Client: How does a small protein grip a surface where aromatic and aliphatic side chains lie among serines, asparagines and charged groups? My target is the TetR-like C-terminal domain-containing protein from an unclassified Clostridium, and my binder is a 79-residue minibinder.

Target sequence: MAEVNSFNDPSKCQDSFINLCRYLHKNRSFYLSCFQYVGQNSLRDYLQNFYYELIRMNLSVQYSEAGIRLSSDELNLMARMEAYSYVGIVFDWVRDGMNNDYGRYFDHLASIRKIEMSYNKMTEKSMMQNH

Starting binder: MLPSVKEILKKGKGMNKKEFEEFKEELLENSRKQIVEIAKKKGVDVKQYVKMYDQIDRFGLEEIEKLKEEIEEEEEEEE

The predicted pose of the binder on its target:
């Protein structure tokens, strides 16, 4: 019950990107044609903003539940960078014909998020004492 | 184009499934109108341009609905 409703799990955002890839692949003849014809910049910007907001909310919950303070500027920057990375991987995957295994790239990004969280926990330790 | 995720969640807060389906259709209709105008200005195939963005909009609204349900379920448990 509680596990189903936890938004602090970083895999929730990754699941949405996996769902996006599955959706694009299910309609791949259309999207492969469209990417050559319609121009990608508006769609890329749209997805980056959509996922930026989703990731920002997920990170905010995750850090709050871990008790790690993060400034609004740091949170926004981390979320934007992660959104750029995932969307870039998706668009490269589409460009290459949707044949590559995107899962390894997503797993690497999840590892990077874990490393960032460990770093931010250590950096907070060097600040004021816990009360 | 759809409003931001934040605006959709704010306006859709408390809606049941039927109400949210009607809200989604309204958002999709408004988005299609904007996409048509953008396609005409760019001189691209209007039908294909609209189809691409309408499909992505529908995907995005499904993801937002999942998030809405998770948020509201957590709020009910806290109450």

Consultant: It has to cover the greasy patches without stranding the polar groups, here mostly using its third helix. All the structures and effects we discuss are model predictions, untested by experiment. Each design is compared with the parent sequence, meaning the best so far.

Client: The binder's E63 packs against and hydrogen-bonds to the target's S16. Is E63N predicted to bind more tightly or more loosely?

Consultant: More loosely, by prediction, and no reliable bound arrangement emerges. Asparagine is shorter and uncharged, so it may fail to reproduce the bond to serine.

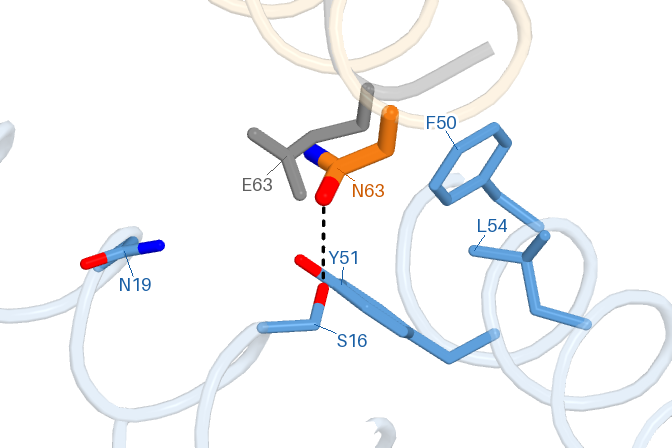
E63N near the target's S16, N19 and F50, with the old side chain gray, the new one orange and target residues blue. Each close-up shows one of several predicted models, with close polar atoms joined by dashes; the discussion ignores those that don't recur across predictions.

Client: What would you anticipate from N16S with L67F? The binder's loop residue N16 has no lasting target contact, while L67 rests on the target's F7 and M57.

Consultant: A large predicted improvement, making this the parent sequence. F67 packs on the target's L54, and the binder's Q48 and Y53 gain hydrogen bonds to the target's S33 and S42. Position 16 stays clear of the target. A larger ring filling hydrophobic space is the likelier cause, though the substitutions are not separated.

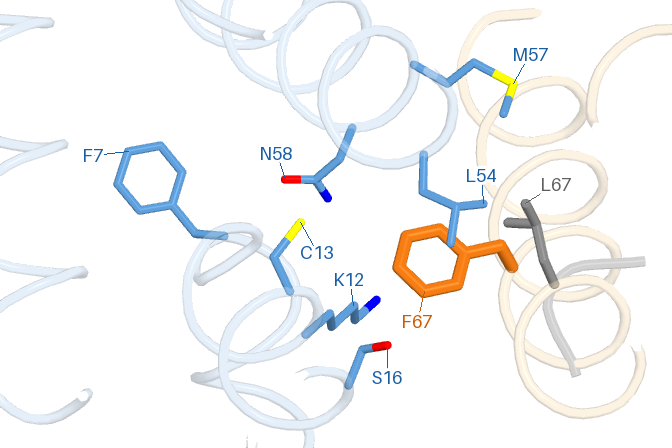
L67F among the target's F7, L54 and M57.

Client: I35, in the binder's second helix, makes no steady contact, and E74 sits near the target's like-charged E65. Is I35L with E74L predicted to bind less well?

Consultant: No, comparable binding is expected, and the parent stays. L35 remains out of contact and L74 packs on the target's E65. Removing the apparent repulsion seems to buy little.

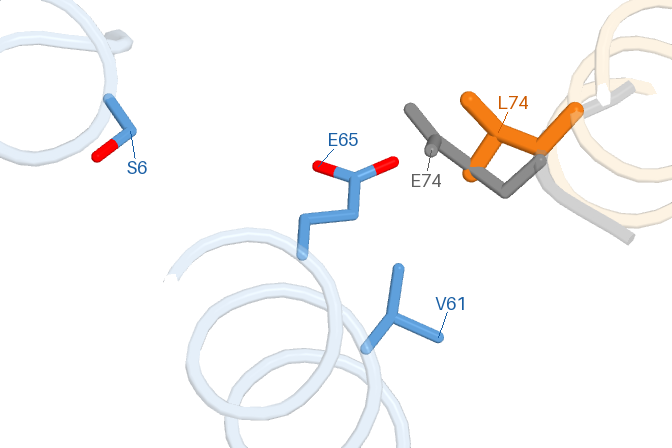
E74L near the target's S6, V61 and E65.

Client: Does predicted binding survive Q48M with D57N intact? Q48 lies on the target's F30, C34 and V38 and bonds to its S33; D57 hydrogen-bonds to its Y46.

Consultant: Yes, and predicted binding improves, so both enter the parent sequence. M48 packs on all of those neighbors of Q48, giving up the hydrogen bond, while N57 keeps the bond to the target's Y46. Methionine may suit this largely nonpolar patch, but losing the aspartate's charge could also contribute.

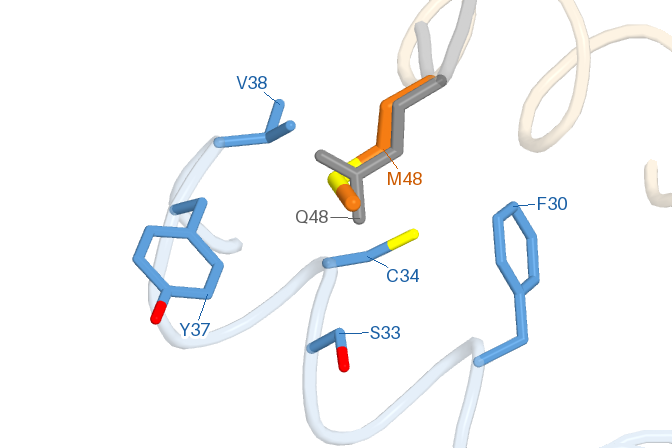
Q48M beside the target's F30, S33, C34 and V38.

Client: E22, in the binder's second helix, has no stable contact with the target. Is E22K modelled as tighter or looser?

Consultant: Neither; it is predicted to bind about as well and is not kept. The lysine finds no partner either, probably explaining why the charge reversal matters little.

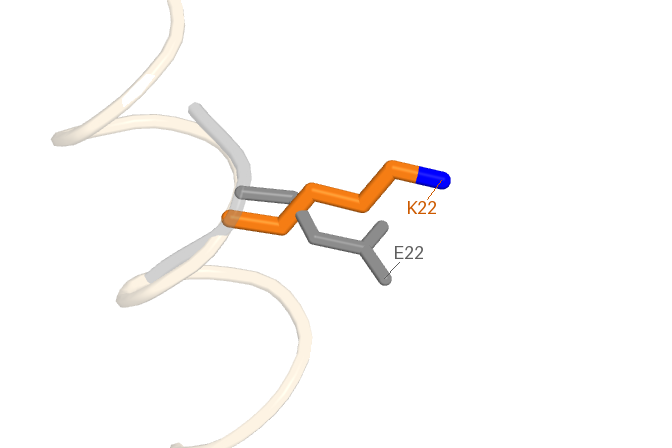
E22K, with no target residue close enough to draw.

Client: Q55 hydrogen-bonds to the target's Y23 and Y31 and packs on its Y23 and F30. E70 bonds to the backbone of its F7 and forms a salt bridge with its K12. What do you expect from Q55W with E70L?

Consultant: A predicted decline. W55 packs on the target's N27 and F30, and L70 on its N5, S6, F7 and K12. The new packing apparently cannot repay the lost polar bonds, though either substitution could be responsible.

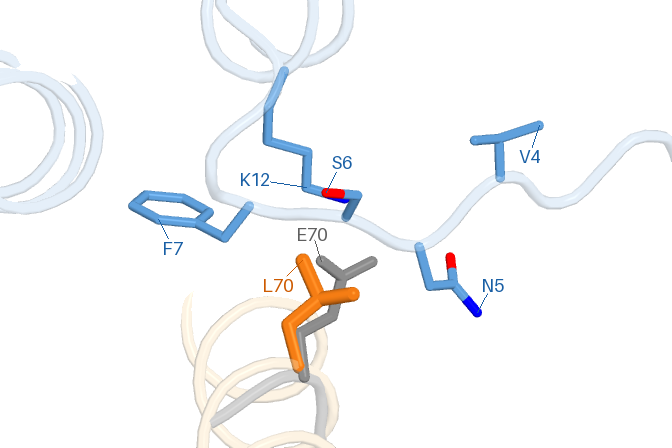
E70L near the target's N5, S6, F7 and K12.

Client: The binder's Y53 hydrogen-bonds to the target's S42 and the backbone at S42 and L43, and packs on its L43 and Y46. Would Y53F be expected to bind less well?

Consultant: No, the predictions are similar, and tyrosine stays. Phenylalanine packs on the same target residues without those hydrogen bonds. They seem to add little net benefit, perhaps because water can satisfy the same groups.

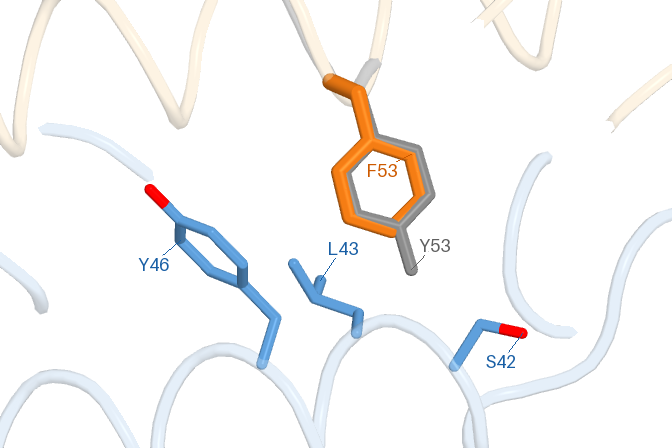
Y53F beside the target's S42, L43 and Y46.

Client: K66 only grazes the target's K12 and N19. Does modelled binding come through K66F intact?

Consultant: No, it is predicted to weaken. F66 packs on the target's K12, while the binder's M48 shifts from the target's S33 and V38 toward Y37. The ring may find this polar edge a poor home, but the contacts give no clear cause.

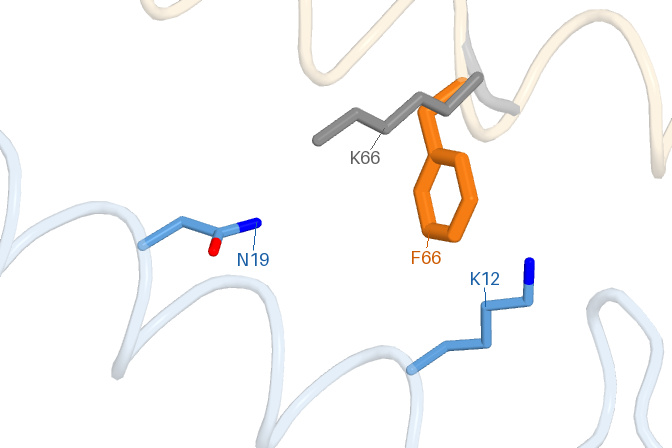
K66F near the target's K12 and N19.

Client: The binder's K51 leans on the target's F30, and F59 on its N19, L20 and Y23. Is K51E with F59L predicted to be tighter or looser?

Consultant: Much looser, in the prediction. E51 still touches the target's F30, but L59 retains only Y23, and the binder's Q55 loses its backbone hydrogen bond to that tyrosine. Leucine probably underfills the ring's space, although the charge reversal may share the blame.

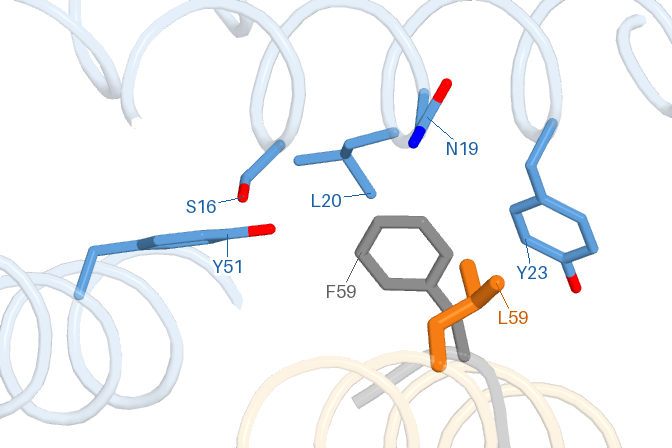
F59L near the target's N19, L20 and Y23.

Client: What outcome would you anticipate for Q55W with F59Y? Both original residues touch the target's Y23, with Q55 also bonding to its Y31 and F59 covering its L20.

Consultant: A steep predicted decline, without a trustworthy model of the complex. Tryptophan cannot copy glutamine's bonding, and tyrosine might force a hydroxyl into a snug space, but neither explanation can be checked against contacts.

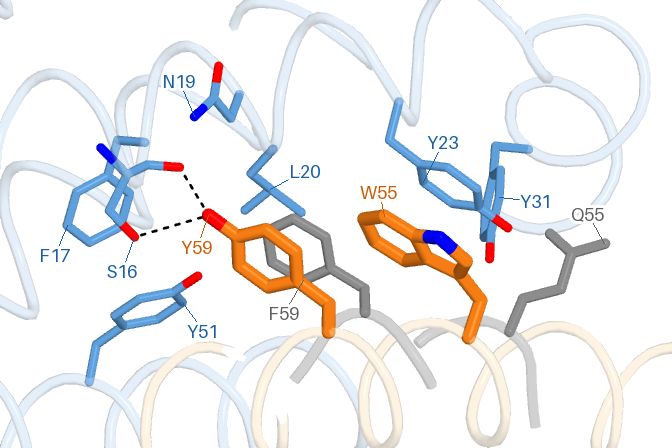
F59Y and Q55W near the target's L20, Y23 and Y31.

Client: I56 nestles against the target's Y31, L43 and Y46, and E70 bonds to its F7 and K12. Is I56V with E70M predicted to bind less well?

Consultant: Yes, weaker binding is predicted. V56 keeps the same neighbors with one carbon fewer, and M70 touches the target's F7 and K12 without the hydrogen bond or salt bridge. Looser packing, lost charge pairing or both could account for it.

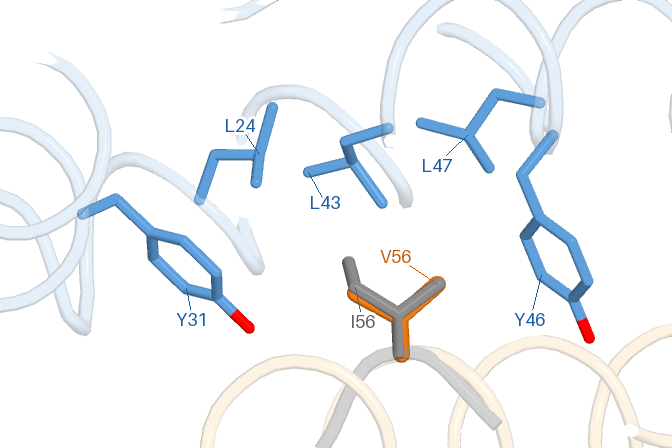
I56V among the target's Y31, L43, Y46 and L47.

Client: Is binding expected to survive F59Q with E63H? These replace the ring on the target's N19, L20 and Y23 and the carboxylate on its S16.

Consultant: No, predicted binding weakens sharply, and the binder cannot be placed with confidence. Changing a hydrophobic contact and a neighboring hydrogen bond together plausibly undermines this stretch of helix, though their shares are unknown.

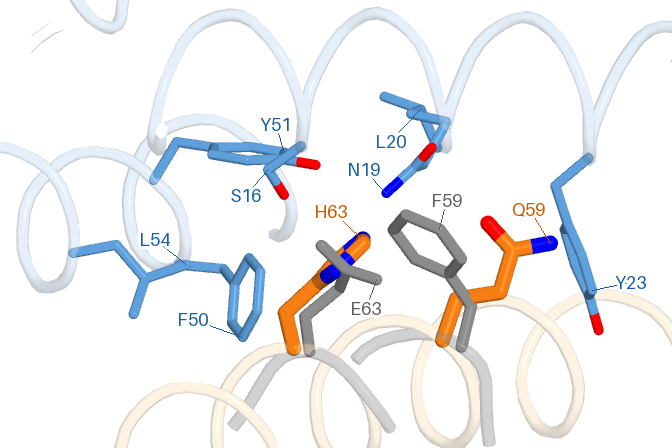
F59Q and E63H, laid onto the earlier design's pose, near the target's S16, N19, L20 and Y23.

Client: Is I56A alone predicted to be tighter or looser, given that isoleucine touches the target's Y31, L43 and Y46?

Consultant: Far looser, as modelled. Of those target residues, alanine reaches only Y46, and the binder's M48 and Y49 both lose the target's V38. A hydrophobic cavity probably opens, which would also fit the milder decline of the valine design.

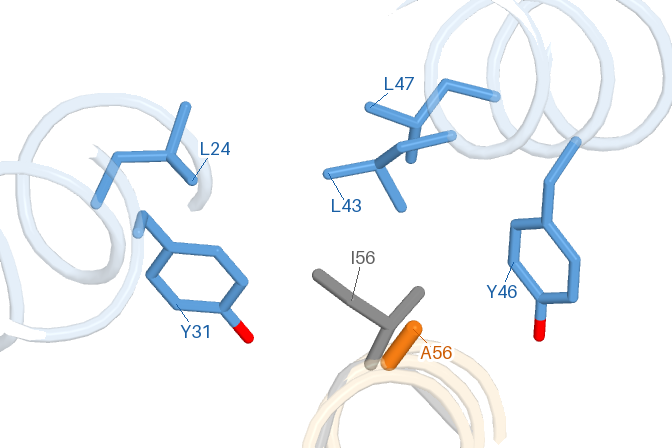
I56A among the target's Y31, L43, Y46 and L47.

Client: L2, in the binder's opening loop, brushes the target's Y46. V5, in its first helix, packs on the target's F50, E53 and M57. What would L2Y with V5I do?

Consultant: A decline is expected. Y2 packs on and hydrogen-bonds to the target's Y46, and I5 adds its L54. However, the binder's M48, M52 and Y53 lose contact with the target's V38, L43 and Y46, respectively. Extra bulk here may unseat the third helix.

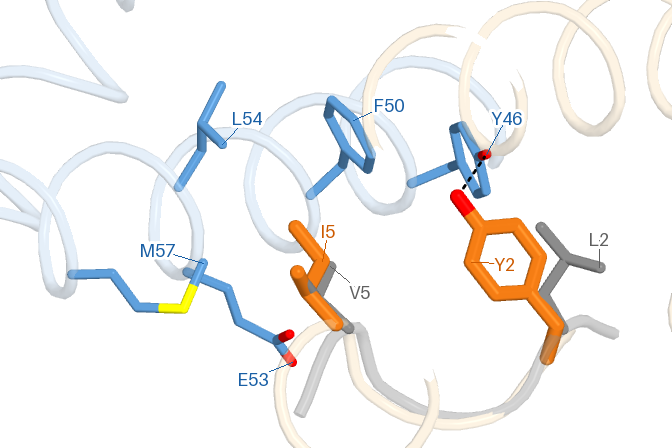
V5I and L2Y near the target's Y46, F50, L54 and M57.

Client: G60, in the binder's third helix, scarcely reaches the target's F50. Would G60A be expected to bind less well?

Consultant: No, better binding is predicted, and this becomes the parent sequence. The added methyl packs on the target's F50. It probably fills a small gap, and alanine also favors a helix more than glycine does.

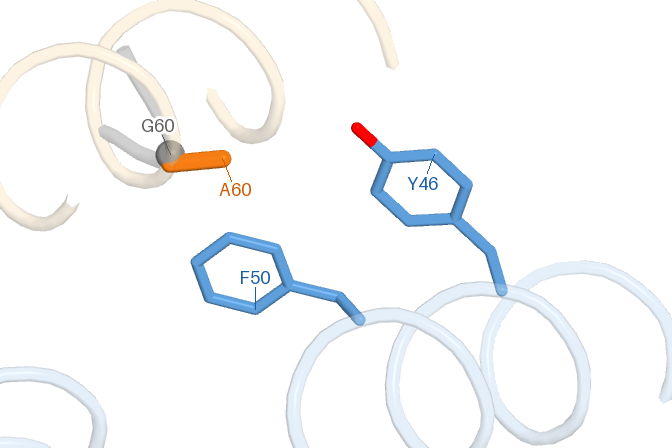
G60A beside the target's Y46 and F50.

Client: M52 lies on the target's F30, Y31 and C34, and A60 on its F50. Does computed binding survive M52V with A60W intact?

Consultant: No, it weakens in the prediction. V52 loses the target's Y31 but gains V38 and L43, while W60 spreads over its F50, Y51 and L54. The binder's V5 loses its packing on the target's F50 and E53, suggesting that tryptophan crowds it out, though shortening residue 52 may also hurt.

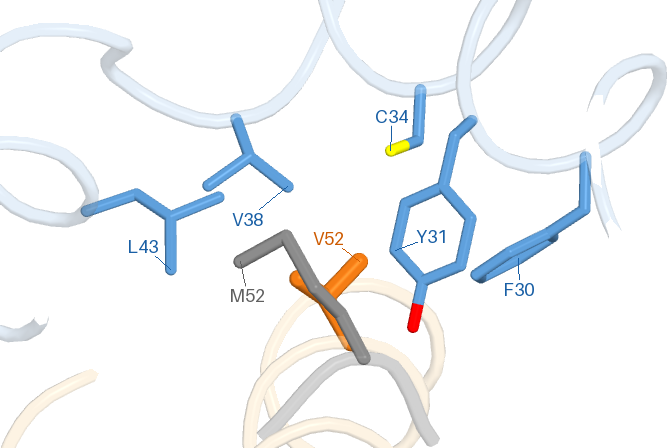
M52V near the target's F30, Y31, C34, V38 and L43.

Client: The binder's I71 has no persistent target contact. Is I71V modelled as tighter or looser?

Consultant: Neither, by prediction, so isoleucine stays. Valine does touch the target's F7, but this contact seems too peripheral to matter.

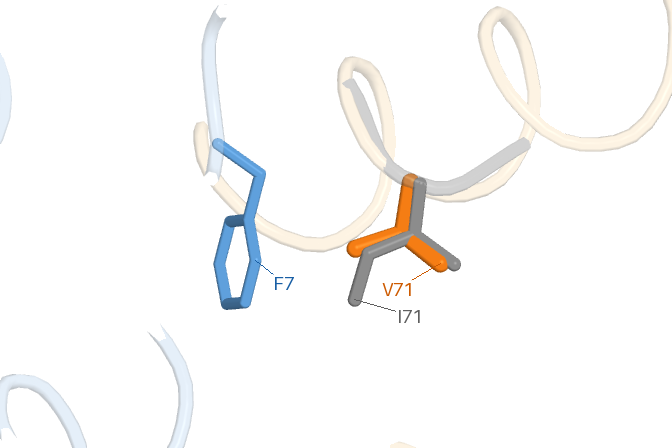
I71V beside the target's F7.

Client: What would you anticipate from E63F with E74R, where E63 bonds to the target's S16 and E74 lies near its E65?

Consultant: A large predicted decline. F63 packs on the target's F7, S16 and L54, and R74 forms a salt bridge with its E65 and hydrogen bonds with S6 and N8. Yet the bond to its S16 disappears, as does the backbone bond between the binder's Q55 and the target's Y23. Since E63N alone is also unfavorable, losing that glutamate is the likelier cause.

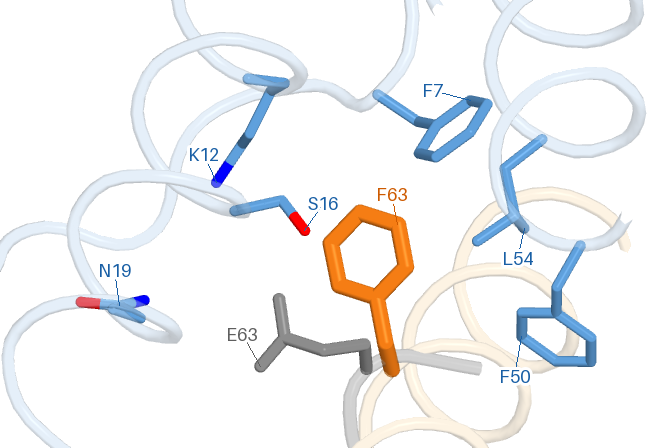
E63F near the target's F7, S16 and L54.

Client: Is Y53M predicted to bind less well, given that the tyrosine bonds to the target's S42 and L43 and packs on its L43 and Y46?

Consultant: No, comparable binding is expected, and the parent stands. Methionine keeps only the target's Y46, while the binder's Y49 picks up its S42. Together with Y53F, this suggests that neither hydroxyl nor ring is essential.

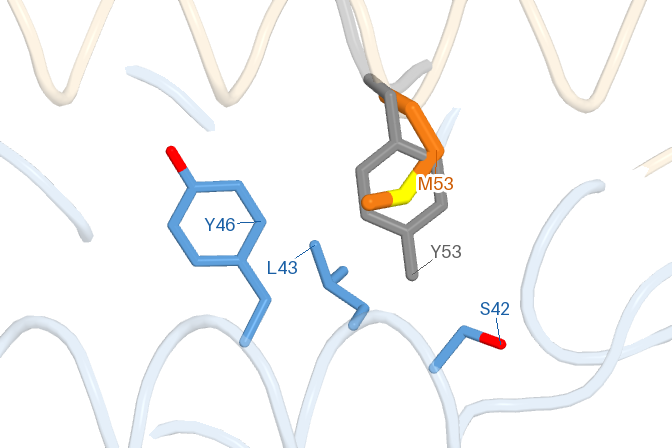
Y53M beside the target's S42, L43 and Y46.

Client: Which design is best overall?

Consultant: The one carrying N16S, Q48M, D57N, G60A and L67F. It is predicted to bind far better than the start, with a confidently modelled interface.

Final binder: MLPSVKEILKKGKGMSKKEFEEFKEELLENSRKQIVEIAKKKGVDVKMYVKMYDQINRFALEEIEKFKEEIEEEEEEEE

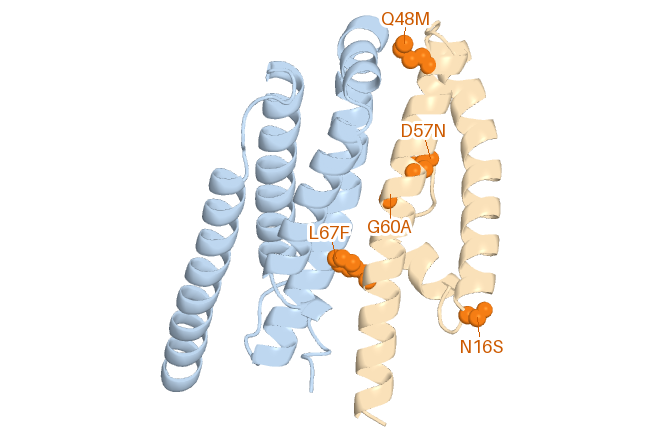
The whole final complex, with the target pale blue, the binder pale orange and side chains that differ from the start as orange spheres.

Client: So what does this target want from a binder?

Consultant: The predictions favor closely fitted hydrophobic side chains along the third helix. The clearest cases are isoleucine at binder position 56, against the target's Y31, L43 and Y46, and alanine at 60, against its F50. Paired substitutions also point to methionines at 48 and 52 by the target's F30 and C34, phenylalanine at 59 by its L20 and Y23, and phenylalanine at 67 by its F7 and L54.

Among polar residues, they favor glutamate at 63 for the target's S16 and, less certainly, glutamine at 55 for its Y23 and Y31, asparagine at 57 for its Y46, and glutamate at 70 for its K12. Binder positions 22, 53 and 71 tolerate the substitutions tried. The predictions argue against shrinking 56 or 59, putting a ring at 66, crowding 60 or the binder's N-terminal end, and trading the polar bonds at 55, 63 and 70 for extra nonpolar contact.